The site on diaminopimelate epimerase from Jeotgalibacillus poses a mixed chemical problem. Its strands and neighboring helix set hydrophobic and aromatic side chains among charges of both signs. A binder must cover the greasy patches while compensating any polar group it takes away from water.

Target sequence: MFEDFRFYFDIHQVVATETDAYTVYVKTRILDHEKKEYFEGIVRVDLNPVGIFPKPADIAKSVAPNDLRRKLGMEIKRYIKPQRRFLYELA

Starting nanobody (VHH): QVQLQESGGGLVQAGGSLRLSCAASGRTISTYSMGWFRQAPGKEREFVAAVFWEGVPPYNADSVKGRFTISRDNAKNTVSLQMNSLKPEDTAVYYCAAARGLPLRASQYDYWGQGTQVTVSS

Numbering runs sequentially along each chain, without an antibody scheme. Every structure and every verdict on binding comes from prediction, and nothing has been measured.

At the start, the binder's CDR2 lies against target His12, Gln13, Tyr25, Lys27 and Ile42. In CDR3, binder Leu102 and Leu104 form backbone hydrogen bonds with target Ile42 and Glu40, respectively. Each variant is built on the running best and compared with it.

## Variant 1: Q108R

What does Q108R do in CDR3?

Result: It is predicted to strengthen binding and becomes the running best. Binder Gln108 only rests against target Phe39. Arginine keeps that contact and donates hydrogen bonds to the backbone of target Tyr38, Lys61 and Ser62. These probably outweigh reduced packing on target Ile42 and the approach of binder Arg105 to the like-charged target Arg29.

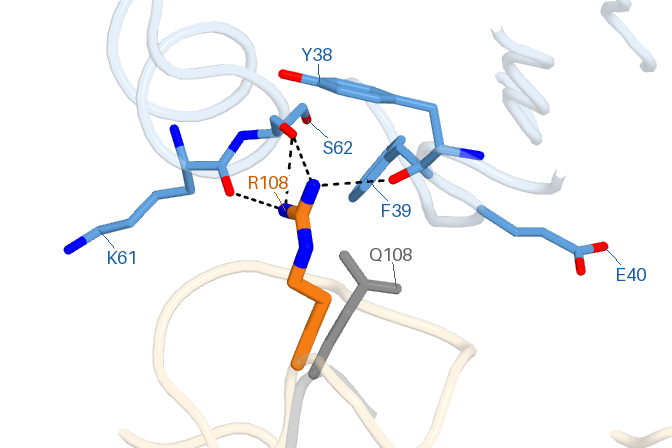
Q108R near target Tyr38, Phe39, Glu40, Lys61 and Ser62, with the old side chain gray, the new orange and the target blue. In every panel, a dashed line is a polar contact in that particular model; the text goes by what most predictions agree on, which may be fewer bonds.

## Variant 2: L104I

How does L104I, a swap between isomers, fare?

Result: It ranks far lower. Binder Leu104 packs against target Glu40 and Gly41, whereas the variant has no reliable pose. Branching next to the backbone may be awkward in this particular design, but no contacts are available to test that.

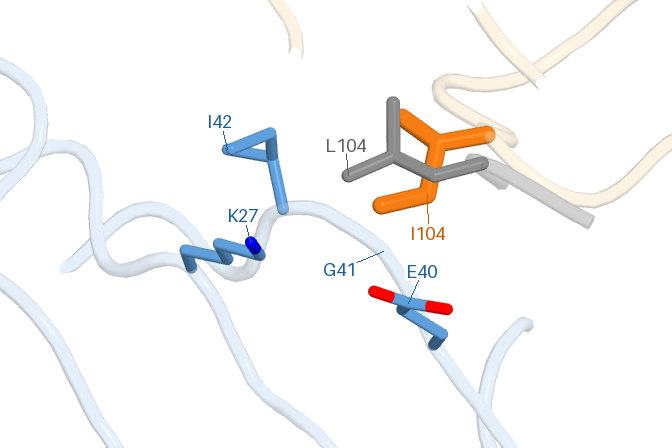
L104I with target Lys27, Glu40, Gly41 and Ile42.

## Variant 3: G101Y/L102I/P103K

What follows from G101Y/L102I/P103K in CDR3?

Result: The combination is predicted to be very harmful, and the complex cannot be modelled with confidence. Binder Leu102 normally covers target Ile42 and Arg44, while its two neighbors only graze the target. The loop's shape may be disturbed, but no single mutation can be blamed.

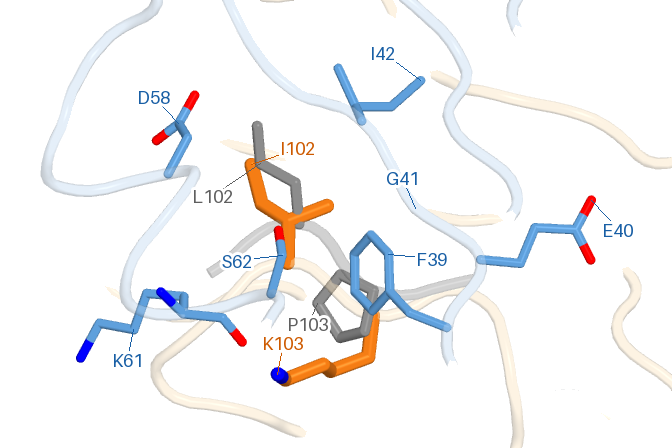
L102I/P103K laid onto the earlier pose, with target Phe39 to Ile42, Asp58, Lys61 and Ser62.

## Variant 4: R100E

What happens when R100E reverses a CDR3 charge?

Result: The mutation is predicted to be helpful and is kept. Binder Arg100 lies against target Lys61, positive beside positive. Glutamate keeps the contact and forms a salt bridge, the likely source of the gain. Binder Trp53 also settles against target Arg44.

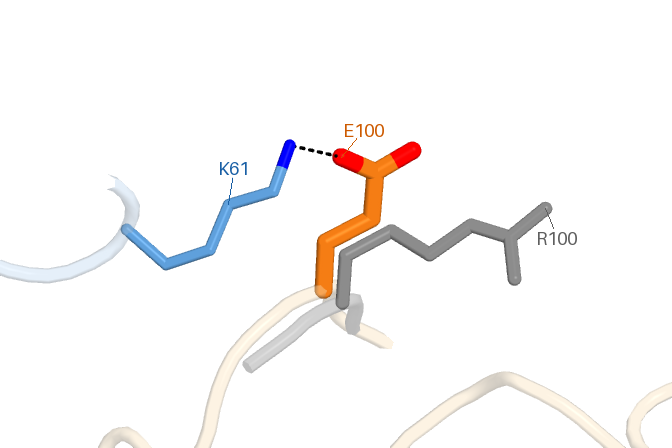
R100E beside target Lys61.

## Variant 5: P57S/Y59W/R105M

How does P57S/Y59W/R105M, spanning both loops, compare?

Result: It ranks higher, and all three mutations carry forward. Binder Ser57 trades proline's packing on target Gln13 and Tyr25 for hydrogen bonds to target His12 and Gln13. Unlike proline, serine offers a backbone NH and a hydroxyl.

Binder Trp59 still covers target His12 and Lys27, although tyrosine's hydrogen bond and Ile42 contact are absent. Binder Met105 gives up salt bridges to target Glu37 and Glu40 and lies against target Tyr38 and Phe39, aromatics that suit its flexible, nonpolar chain. The credit belongs to the set.

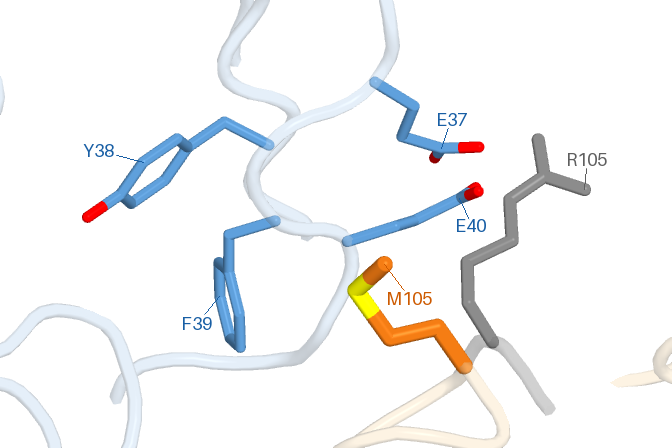
R105M with target Glu37, Tyr38, Phe39 and Glu40.

## Variant 6: S57P/M105R/R108L

What does S57P/M105R/R108L, which restores two starting residues, do?

Result: Binding is predicted to weaken greatly, and no dependable pose emerges. The variant removes the binder groups that hydrogen-bond to target Gln13 and to the backbone of target Tyr38 and Ser62, along with the methionine on the aromatics. Their separate costs are unknown.

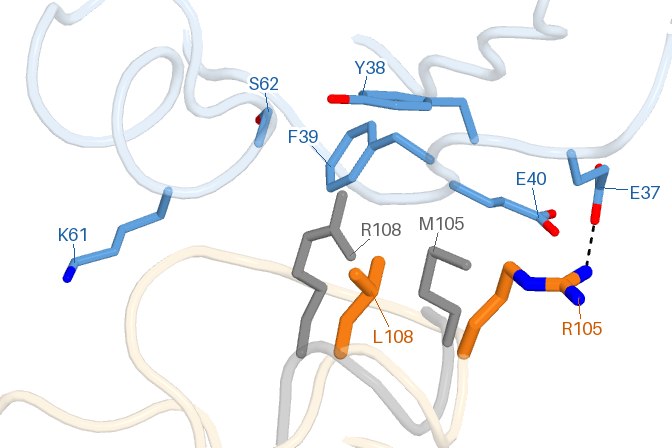
M105R/R108L with target Glu37 to Glu40, Lys61 and Ser62.

## Variant 7: L102Y

How does L102Y affect the design?

Result: It ranks lower. Like leucine, binder Tyr102 contacts target Ile42 and Arg44 and keeps the backbone bond. It reaches target Asp58 but loses target Tyr25, suggesting that leucine fits this hydrophobic spot better. New bonds from binder Glu54 to target Tyr25 and Arg44 evidently do not compensate.

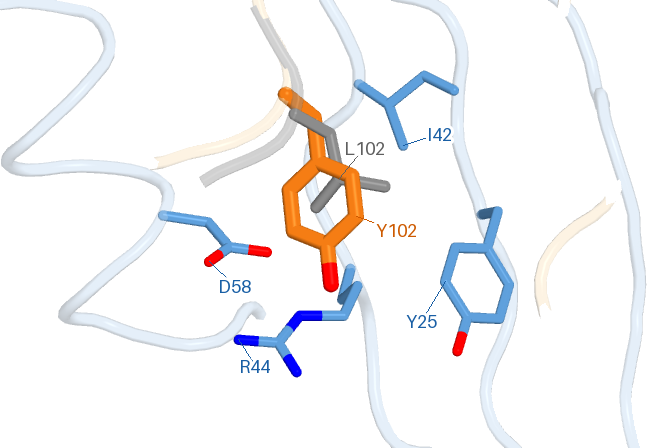
L102Y among target Tyr25, Ile42, Arg44 and Asp58.

## Variant 8: L104I

What does L104I do in the present running best?

Result: Here it is predicted to be harmless but brings no gain, so leucine stays. Binder Ile104 keeps its hold on target Glu40 and loses target Lys27 and Gly41, while binder Trp59 shifts onto target Gly41 and Ile42. Tryptophan, absent in variant 2, may fill the gap, so tolerance appears to depend on the surroundings.

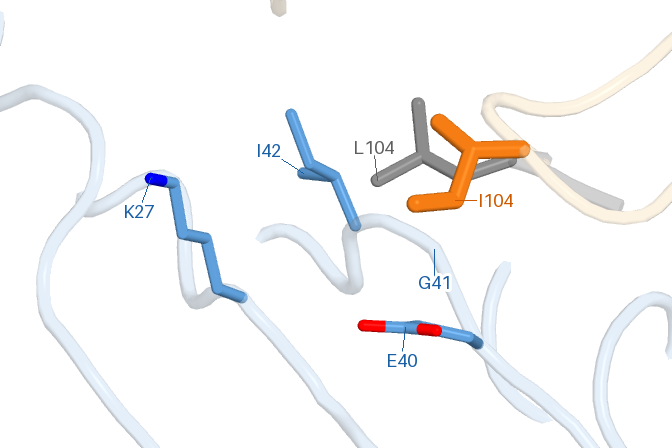
L104I beside target Lys27, Glu40, Gly41 and Ile42.

## Variant 9: P103G

What is the effect of P103G in CDR3?

Result: The mutation is predicted to be very harmful. Both proline and glycine merely brush target Glu40 and Gly41, and binder Leu104 loses target Lys27. Such small changes explain little. Proline probably stiffens the loop between the two leucines that pair with the target strand.

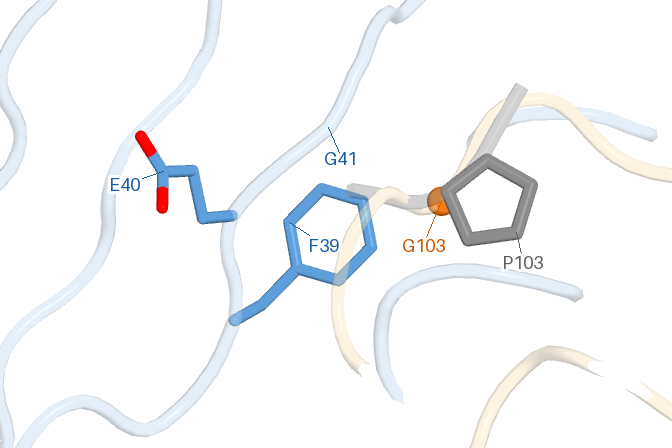
P103G near target Phe39, Glu40 and Gly41.

## Variant 10: W59Y/L102R/R108L

Where does W59Y/L102R/R108L rank?

Result: It ranks far lower, with no trustworthy pose. In the earlier geometry, binder Arg102 would bring a positive charge toward target Arg44, and binder Leu108 has no side-chain donors for the target backbone. Either could matter, as could the smaller ring at binder position 59.

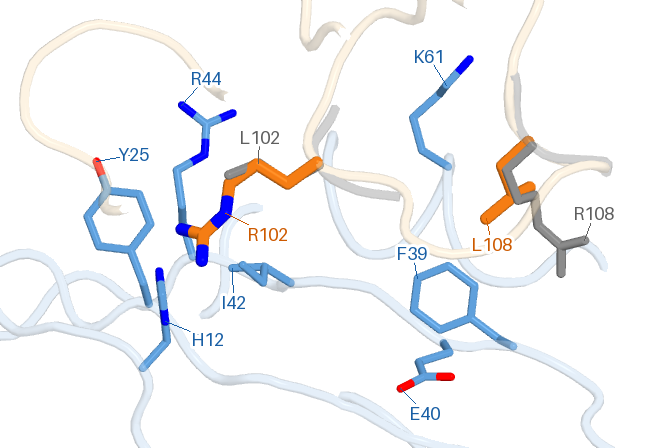
L102R/R108L laid onto the earlier pose, with target His12, Tyr25, Phe39, Glu40, Ile42, Arg44 and Lys61.

## Variant 11: P58L

What does P58L do in CDR2?

Result: It is predicted to weaken binding. Binder Pro58 hardly meets target His12, and leucine adds a backbone hydrogen bond to it. However, binder Gly55 and Ser57 lose their backbone bonds to target Gln13, so proline may serve to position its neighbors.

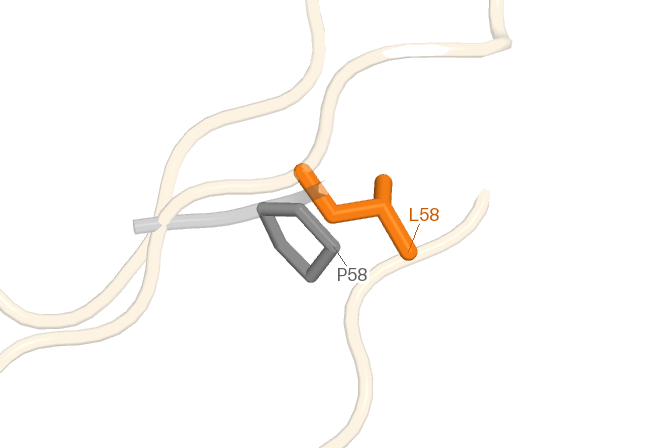
P58L, with no target residue close enough to be drawn.

## Variant 12: F52Y

How does adding a hydroxyl through F52Y turn out?

Result: The variant ranks lower. Either ring sits on target Ile42, a nonpolar side chain with nothing to offer a hydroxyl. Binder Gly55 also loses its bond to target Gln13, and binder Leu102 leaves target Tyr25, hinting that the extra group displaces the loops.

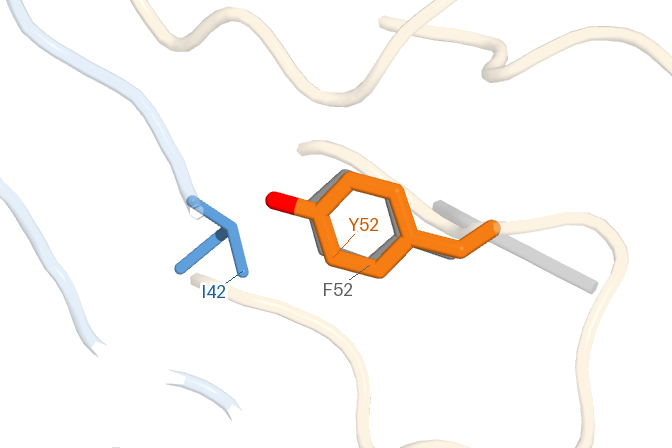
F52Y against target Ile42.

## Variant 13: L104N

What comes of the polar substitution L104N?

Result: It is predicted to be harmful. Binder Asn104 retains the backbone bond to target Glu40 but loses leucine's packing on target Lys27 and Gly41. Isoleucine loses the same contacts without penalty in variant 8, so the amide's polarity is the likelier cost.

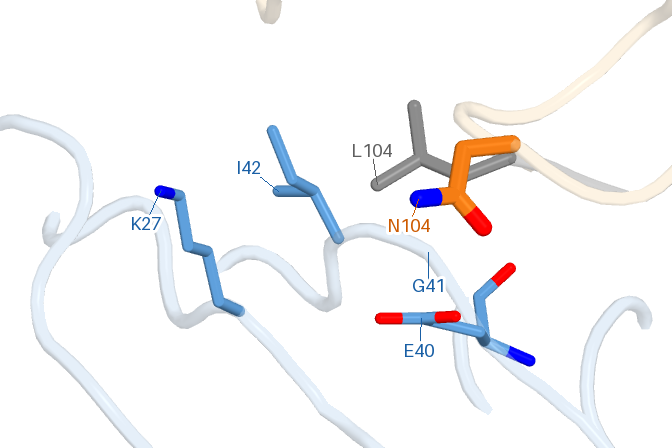
L104N with target Lys27, Glu40, Gly41 and Ile42.

## Variant 14: G55L

What changes when G55L adds a side chain to CDR2?

Result: The ranking is essentially unchanged, and glycine stays. Binder Leu55 skims target Gln13 and Val15 and loses glycine's backbone bond to Gln13. Binder Glu54 gains bonds to target Tyr25 and Arg44, perhaps offsetting the loss.

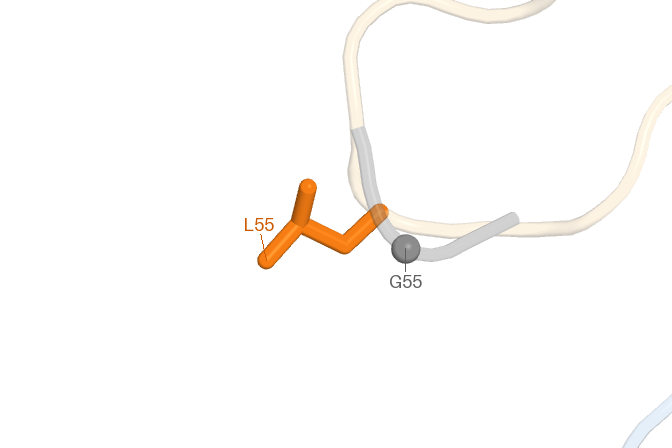
G55L, with no target residue near enough to be drawn.

## Variant 15: F52L/S57T/L104F

How does F52L/S57T/L104F fare?

Result: A large loss of binding is predicted. Binder Leu52 contacts target Tyr25 instead of Ile42, and binder Thr57 keeps only a backbone bond to target Gln13. Binder Phe104 gains target Ile42 but loses target Lys27. This variant cannot apportion the damage.

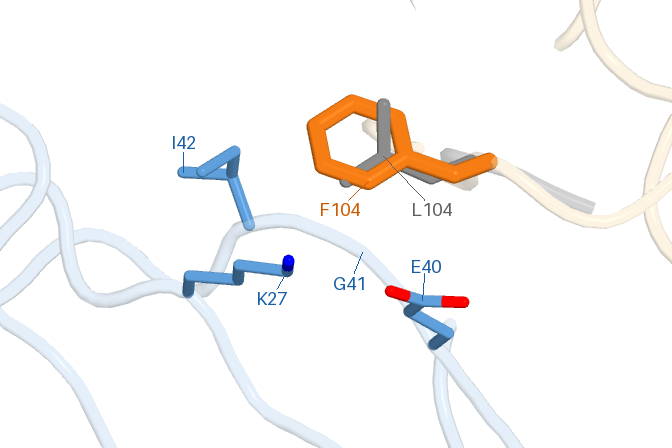
L104F with target Lys27, Glu40, Gly41 and Ile42.

## Variant 16: L104F

What does L104F do alone?

Result: It ranks lower. Binder Phe104 keeps all of leucine's contacts and adds target Ile42, so the contacts do not explain the drop, though a rigid ring may fit less comfortably. The larger fall in variant 15 suggests that its CDR2 mutations add to the cost.

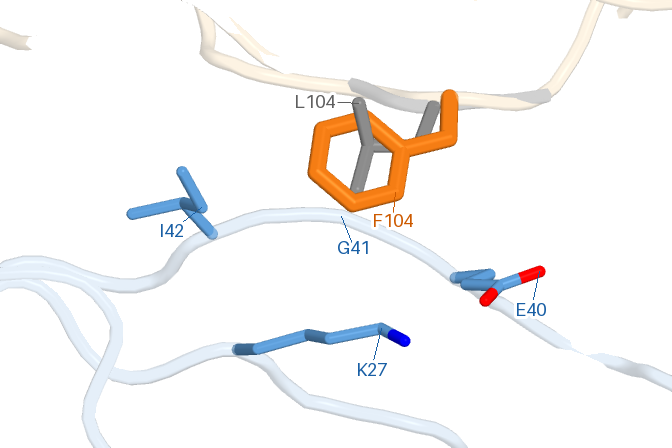
L104F alone, beside target Lys27, Glu40, Gly41 and Ile42.

## Variant 17: W53M

What is the effect of W53M in CDR2?

Result: The mutation is predicted to be helpful and joins the running best. Binder Trp53 presses against target Arg44, which methionine scarcely reaches. Meanwhile binder Arg108 regains a hydrogen bond to the backbone of target Lys61. Less bulk may let the binder seat better, although the link is uncertain.

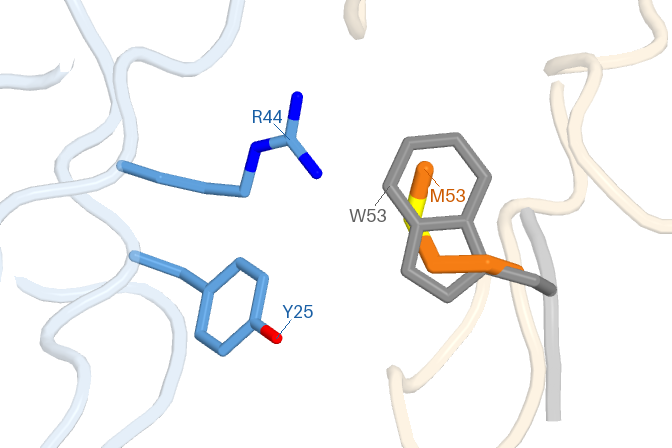
W53M near target Tyr25 and Arg44.

## Variant 18: S57N/P103D/D110Y

How does S57N/P103D/D110Y compare?

Result: It ranks far lower. Binder Asn57 keeps the backbone bonds to target His12 and Gln13 but lacks serine's side-chain bond. Binder Asp103 replaces the rigid proline with a negative charge near target Glu40. Binder Tyr110 gives up aspartate's salt bridge to target Lys61 and finds no stable partner. Any of these could contribute.

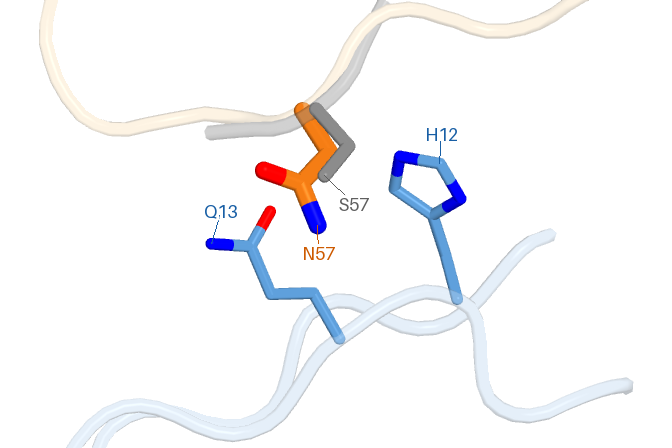
S57N with target His12 and Gln13.

## What the target wants

The overall best is variant 17, carrying W53M/P57S/Y59W/R100E/R105M/Q108R. It ranks far higher than the start, and its predicted interface is confident.

Final sequence: QVQLQESGGGLVQAGGSLRLSCAASGRTISTYSMGWFRQAPGKEREFVAAVFMEGVSPWNADSVKGRFTISRDNAKNTVSLQMNSLKPEDTAVYYCAAAEGLPLMASRYDYWGQGTQVTVSS

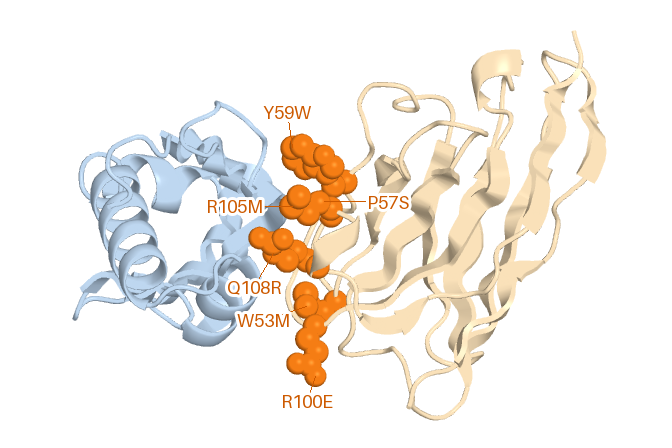
The final complex, with the target pale blue, the binder pale orange and side chains that differ from the start as orange spheres.

The predictions favor a CDR3 that pairs its backbone with target Glu40 and Ile42, using leucines at binder positions 102 and 104 and proline between them. They favor arginine at binder position 108 to reach the backbone of target Tyr38, Lys61 and Ser62. Target Lys61 suits acidic neighbors: binder Glu100 improves the ranking, although Asp110 supplies the salt bridge in the final model.

In CDR2, the predictions favor Phe52 on target Ile42, proline at 58, and methionine over tryptophan at 53. Binder Ser57 bonding to target His12 and Gln13, Trp59 covering target His12 and Lys27, and Met105 on target Tyr38 and Phe39 are supported as a group.

The changes to avoid, by these predictions, are replacing the binder's prolines at 58 and 103, placing aromatic rings at 102 or 104, and adding polar groups at 52 or 104. Isoleucine at 104 is tolerated in only one of the two backgrounds tried. An extra contact is worth little if the loops lose their fit to make it.